Biochemist: The target is an archaeal HypC/HybG/HupF family hydrogenase formation chaperone: MCIAIPGKIIEIGADKKVATVDFGGVKQEVRLDLLGELDGDHIGNYVLVHVGYAIQLMTQQEAEETLKVFYEYADAMEKELRGKST

The starting minibinder is: SRRRIRRLRRAARRMLRENPGVGYARRAYDLIMEFLEKAEEAEEGSPLAPEVDEAIDNMIMIIESARDASPRGKRIAWVLLMEHAEYFIALLSQ

Backbone model:
Amino acid sequence: MCIAIPGKIIEIGADKKVATVDFGGVKQEVRLDLLGELDGDHIGNYVLVHVGYAIQLMTQQEAEETLKVFYEYADAMEKELRGKST
Amino acid sequence: SRRRIRRLRRAARRMLRENPGVGYARRAYDLIMEFLEKAEEAEEGSPLAPEVDEAIDNMIMIIESARDASPRGKRIAWVLLMEHAEYFIALLSQ
């Protein structure tokens, strides 16, 4: 499975190398090494995250649109998997 | 690192127990256990790379914060866990 998921920056570390990112209540520490300069002004902004790395800044609208598609797909797959429990 | 491994193993077992019948949670659990077996084997020869220790810490954070998350939030957590575990299994299997 190779999916990048949008999340909201809620905290940036003192060295500006790591952020805490929120994914609908789920939190992950995310490395910022692949992005340019980020600071406290970016708290509240969205990033696309893959395996602990932020790979792209996103607008709120872009993130919401991406998450909507992700949730619709994920909800369908969860129902199918739940029906096949083993 | 052995303390980290024990913490993640315990968290993953709790995740599976608390989410019975959820295919994604079972898949994430299986991958985490495989990852931890490889991490234990790697640590027998030398300390784990910092990136692996960070991955363990992140997986714990994802699991712990997911306990109170909505069903959609939990789904994100399981996907994040599967991706982390798959990546680091491959890294440790070189």

All structures and binding effects here are predictions from computer-generated interfaces, not measurements.

The first design is S65T/G73P. Binder S65 lies against target V26 and K27, hydrogen-bonding to the latter's backbone, while G73 grazes target F23, G24 and V26. Does the pair weaken or strengthen the grip?

Structural biologist: It strengthens the predicted grip and becomes the template for further mutations. T65 keeps serine's contacts, and P73 rests against target G24. Proline may steady its end of helix 4, but neither mutation can be credited alone.

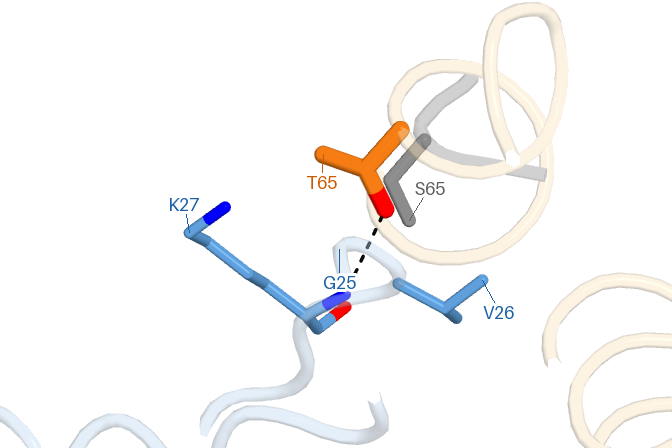
S65T beside target G25, V26 and K27, with the old side chain gray, the new orange and target residues blue. Throughout, dashed lines are the polar contacts of just the one model drawn; a bond that most other predictions lack is treated as absent in the text.

Biochemist: Binder K74 brushes target V26, and L80 sits against target I5 and F23. Does K74W/L80F outperform the template?

Structural biologist: No, it is predicted to bind far worse. W74 finds no lasting contact, F80 adds target Q28, and the binder loses backbone hydrogen bonds to target E78. Either bulky ring might shift the fit.

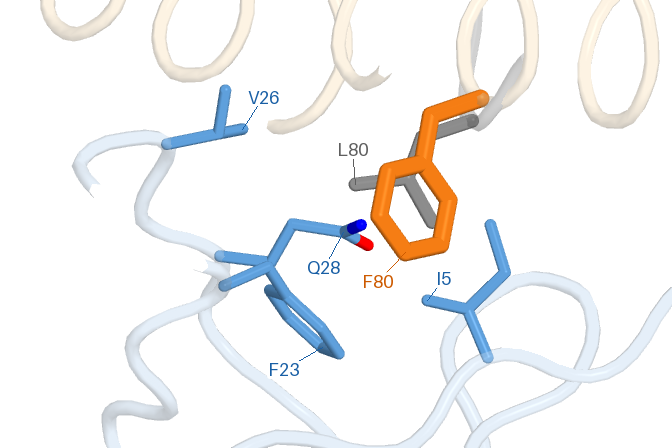
L80F among target I5, F23, V26 and Q28.

Biochemist: Say we introduce T65I/A66G in helix 3, where T65 bonds to target K27's backbone and A66 skims target V26. Gain, loss or no real change?

Structural biologist: A large predicted loss. The binder cannot be placed reliably, so there are no contacts to interpret. Losing threonine's hydroxyl could hurt, as could glycine loosening the helix.

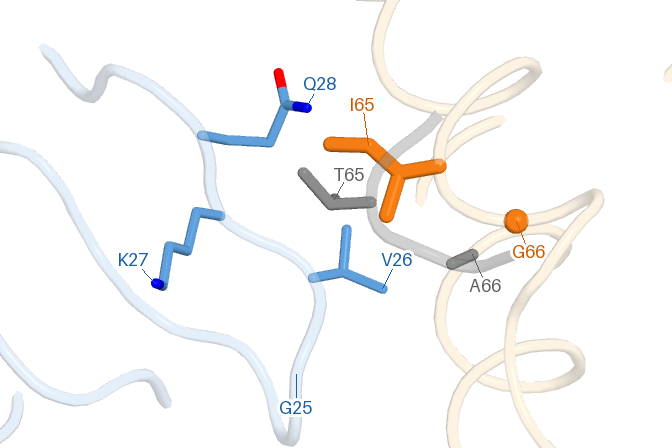
T65I/A66G near target G25, V26, K27 and Q28.

Biochemist: V22, in a binder loop, only just reaches target E78. Does V22K loosen or tighten the hold?

Structural biologist: Neither, predicted binding is essentially unchanged, and the template stays. Despite the nearby acid, lysine finds no steady partner, perhaps remaining in solvent.

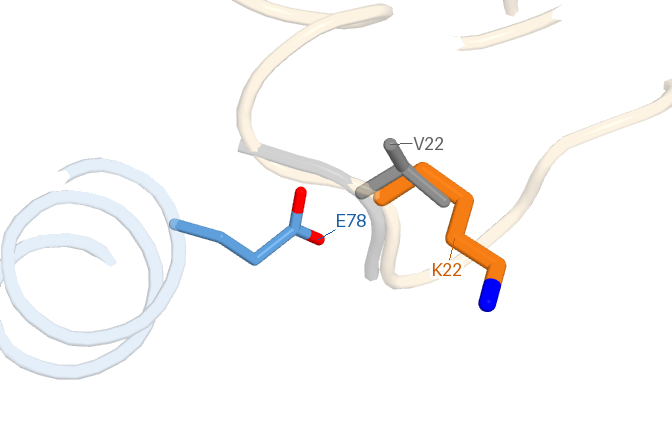
V22K near target E78.

Biochemist: Y24, in binder helix 2, lies along target A74, M77, E78 and L81. Does Y24L beat the template?

Structural biologist: Yes, it is predicted to bind better and becomes the template. Leucine keeps all but A74, along with a backbone hydrogen bond to target E78, and binder G21's backbone now bonds to target R82. A smaller hydrophobic side chain may let this stretch settle against the target helix.

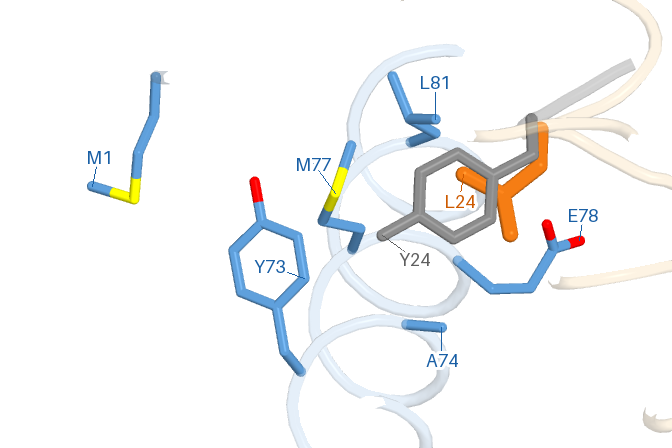
Y24L beside target A74, M77, E78 and L81.

Biochemist: Suppose we make I62T, where the binder's isoleucine leans on target Q28. Gain, loss or neither?

Structural biologist: No real change is predicted, so I62 stays. Threonine hydrogen-bonds to target Q28, but binder H84 loses its bond to that residue, possibly an even trade.

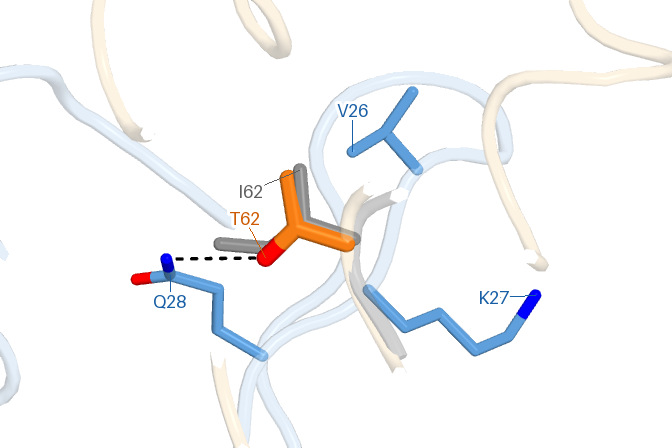
I62T beside target V26, K27 and Q28.

Biochemist: Binder R3 has no steady target contact, while L80 meets target I5 and F23. Does R3E/L80Q weaken or strengthen binding?

Structural biologist: Neither, by prediction, so the template stands. E3 also makes no lasting contact. Q80 keeps target I5 and exchanges F23 for a hydrogen bond to target Q28, which may offset the lost hydrophobic contact.

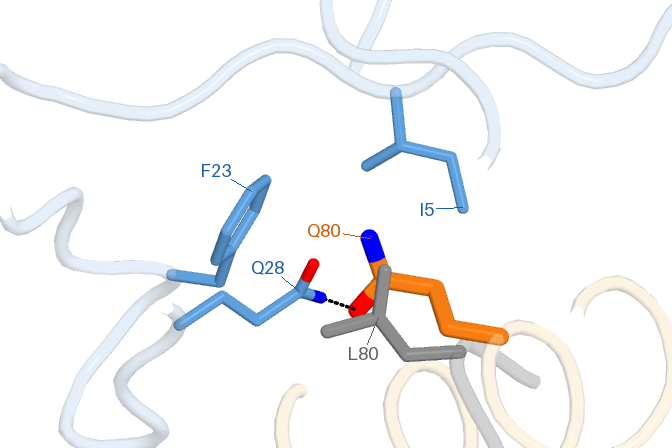
L80Q among target I5, F23 and Q28.

Biochemist: In helix 4, binder R75 forms a salt bridge with target D75, and F88 grazes target V51. Does R75Q/F88H outperform the template?

Structural biologist: Yes, in predicted binding, and both mutations carry forward. Q75 hydrogen-bonds to target D75 and touches A74, while binder R72 takes over the salt bridge. H88 has no steady contact. Glutamine may let two binder residues share the aspartate, though its effect isn't isolated.

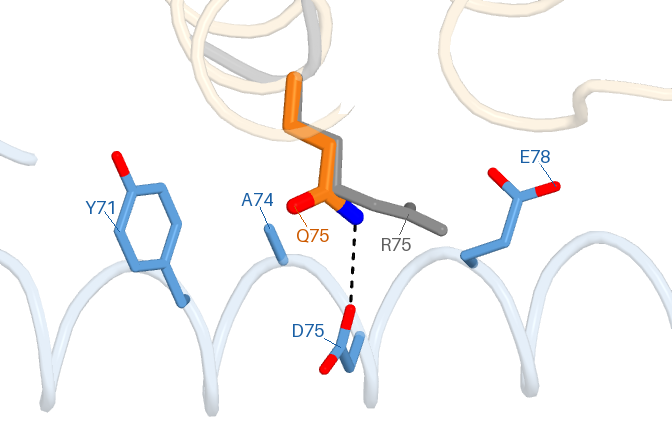
R75Q beside target Y71, A74, D75 and E78.

Biochemist: Say we build L80Y/E83L. L80 contacts target I5 and F23, and E83 hydrogen-bonds to target I3's backbone. Gain, loss or little change?

Structural biologist: A large computed loss. Y80 leaves target F23 and bonds to target Q28 and the backbone of V51 and G52. L83 still touches target I3, but its side chain cannot hydrogen-bond. An unpaired backbone group or tyrosine's bulk may outweigh the new bonds.

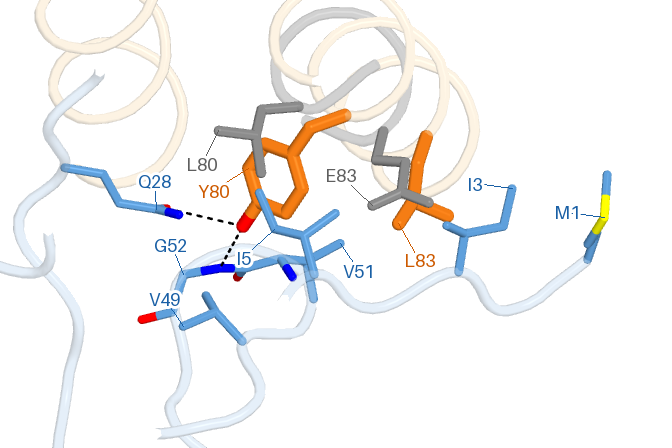
L80Y/E83L among target I3, I5, Q28, V49, V51 and G52.

Biochemist: Binder M61 lies across target K27 and Q28. Does M61F weaken or strengthen the grip?

Structural biologist: The modelled grip is about the same, so M61 stays. Phenylalanine also reaches target E29, but this polar stretch probably offers a ring little reward.

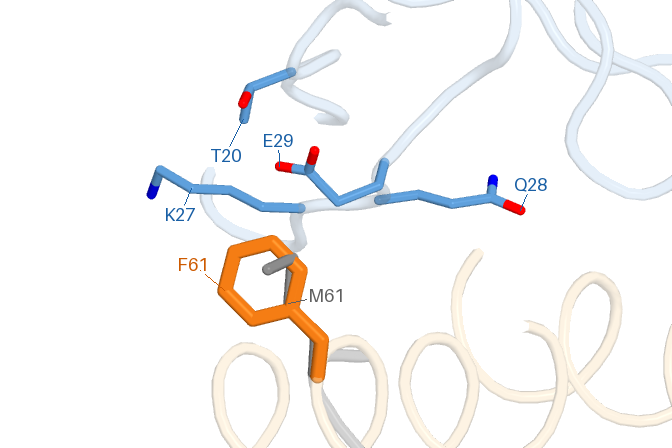
M61F beside target K27, Q28 and E29.

Biochemist: Binder G23 bonds through its backbone to target E78, and T65 holds target V26 and K27. Does G23K/T65Q improve on the template?

Structural biologist: No, it is expected to bind worse. Both positions keep their hydrogen bonds, and K23 adds contact with target E78, L81 and R82. However, binder G21 loses target R82, and binder L24 loses target L81. Either longer side chain could disturb a close fit.

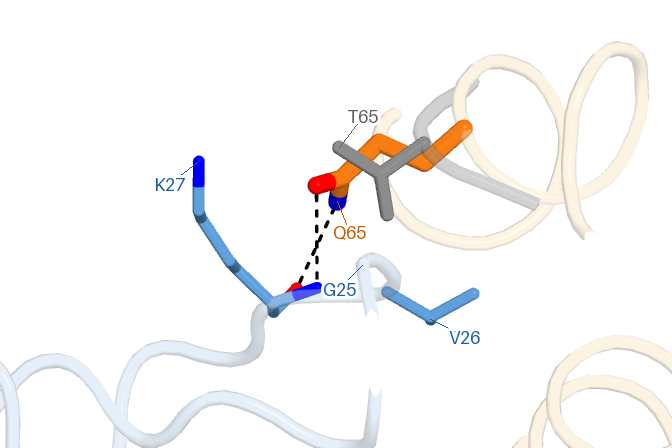
T65Q beside target G25, V26 and K27.

Biochemist: Suppose we try A66T/Q75M. A66 brushes target V26, while Q75 touches target A74 and bonds to D75. Gain, loss or no real change?

Structural biologist: A large loss is predicted. T66 presses against target V26, and M75 keeps glutamine's neighbours without the hydrogen bond. Methionine may suit the acid poorly, or branched threonine may strain helix 3.

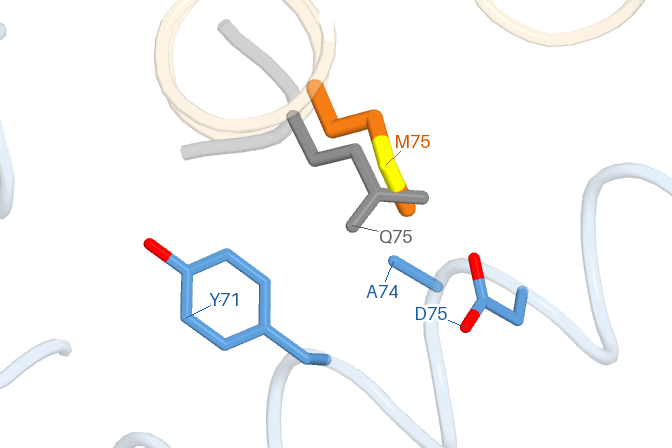
Q75M beside target Y71, A74 and D75.

Biochemist: Binder G23 bonds to target E78, and binder E83 to target I3's backbone. Does G23R/E83Q loosen or tighten the hold?

Structural biologist: Neither in the predictions, so the template remains. R23 keeps its backbone bond and reaches target L81 and R82, while binder L24 loses target L81. Q83 preserves the bond to target I3, suggesting that it matters more than the charge.

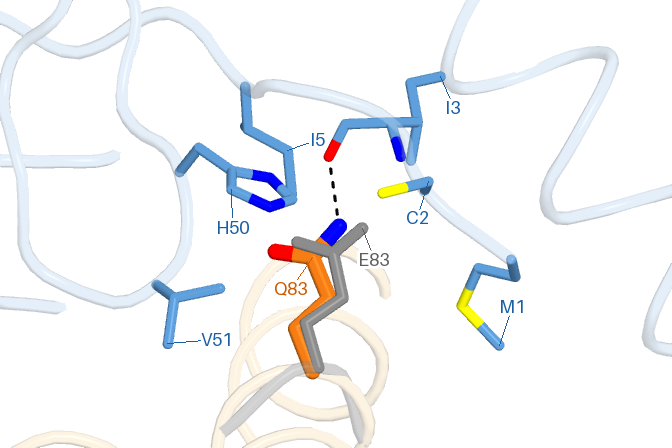
E83Q near target M1, C2, I3 and H50.

Biochemist: Binder T65 rests on target V26 and K27 and bonds to K27's backbone. Does T65V outperform the template?

Structural biologist: No, its predicted binding is far worse. Valine keeps target V26 but loses K27 and the hydrogen bond. It has nearly threonine's shape, with a methyl replacing the hydroxyl, so that hydroxyl is probably important.

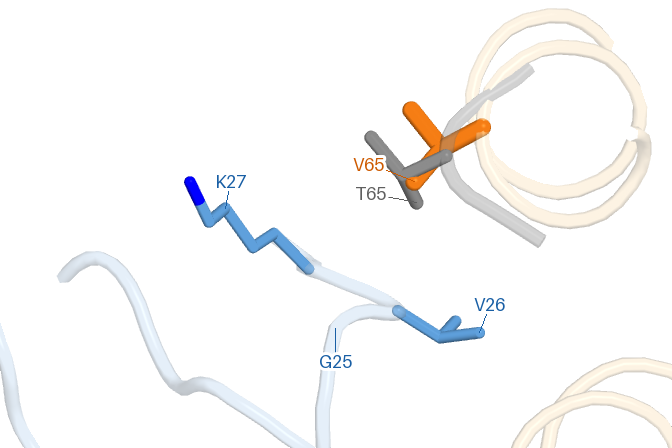
T65V beside target G25, V26 and K27.

Biochemist: Say we introduce L24D/A77Q. L24 covers target A74, M77, E78 and L81, and A77 meets target V26. Gain, loss or neither?

Structural biologist: A predicted loss. D24 has no steady contact, Q77 only skims target V26, and binder G21 and G23 lose their backbone bonds. Aspartate probably suits neither the hydrophobic patch nor target E78's charge, though A77Q may contribute.

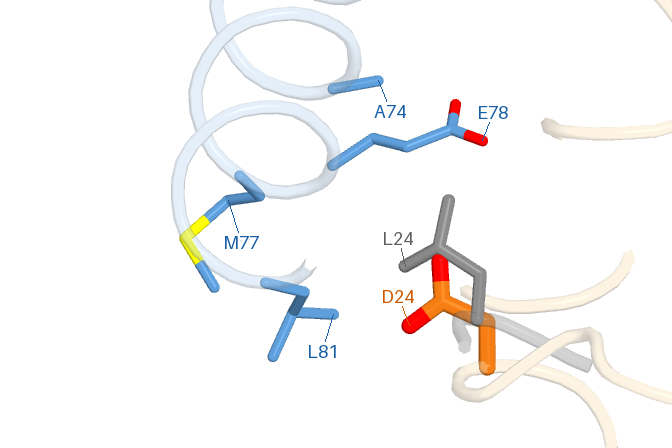
L24D near target A74, M77, E78 and L81.

Biochemist: Binder I76 nestles among target I5, F23, F70 and Y71, sharing the first two with binder L80. Does I76M/L80Y weaken or strengthen binding?

Structural biologist: It weakens predicted binding. M76 loses target I5, and Y80 again trades target F23 for hydrogen bonds. Every design with a ring at binder position 80 fares worse, which suggests crowding, although each carries a second mutation.

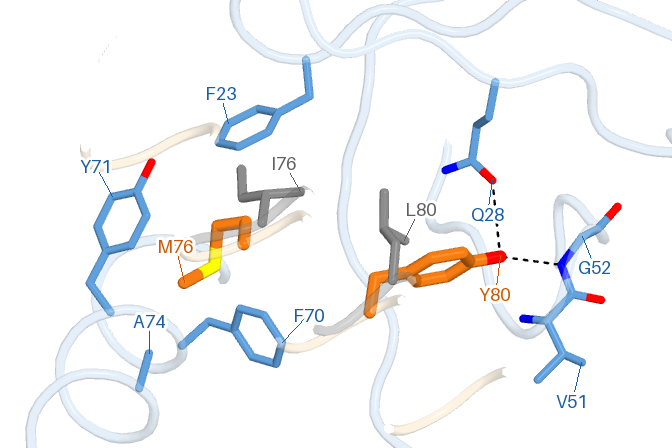
I76M/L80Y among target F23, Q28, V51, G52, F70 and Y71.

Biochemist: Binder E54 makes only glancing contact with target R31. Does E54S beat the template?

Structural biologist: No, they are predicted to perform alike. Serine has no lasting contact, but the template already lacks the starting salt bridge to target R31, so there is probably little to lose.

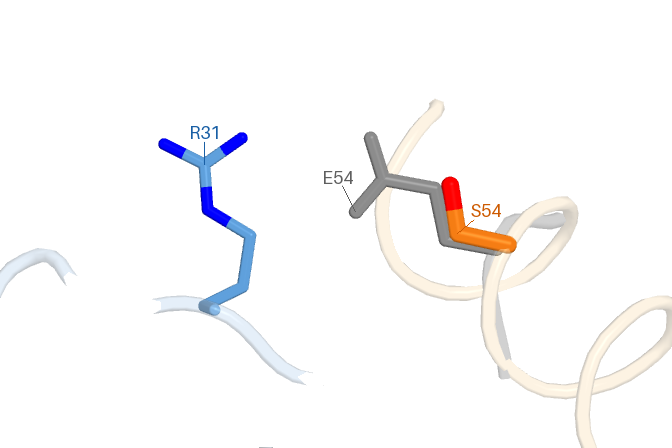
E54S near target R31.

Biochemist: Which design is best overall?

Structural biologist: Y24L/S65T/G73P/R75Q/F88H, which has a confidently modelled interface and is predicted to bind far better than the start: SRRRIRRLRRAARRMLRENPGVGLARRAYDLIMEFLEKAEEAEEGSPLAPEVDEAIDNMIMIIETARDASPRPKQIAWVLLMEHAEYHIALLSQ

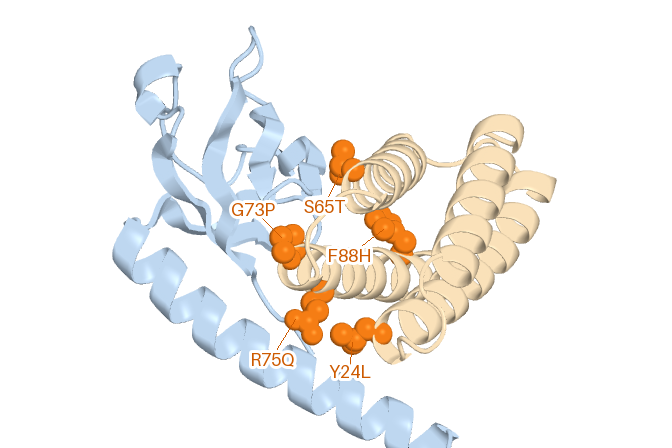
The final complex, with the target pale blue, the binder pale orange and side chains that differ from the start as orange spheres.

Biochemist: What does this target want from a binder?

Structural biologist: The predictions favor an aliphatic core, with binder I76, V79 and L80 against the patch formed by target I5, F23, F70 and Y71. They also favor leucine at binder position 24 against the target helix, beside backbone bonds to target E78 and R82.

Around that core, they favor well-placed hydrogen bonds: threonine at binder position 65 for target K27's backbone, glutamate or glutamine at 83 for target I3's backbone, and binder Q75 with R72 for target D75. Binder positions 22, 54, 61 and 62 tolerate the substitutions tried.

The clearest thing to avoid is losing the hydrogen bond at binder position 65. The paired mutations also caution, less firmly, against rings at 80, an acid at 24 and nonpolar side chains at 75 or 83.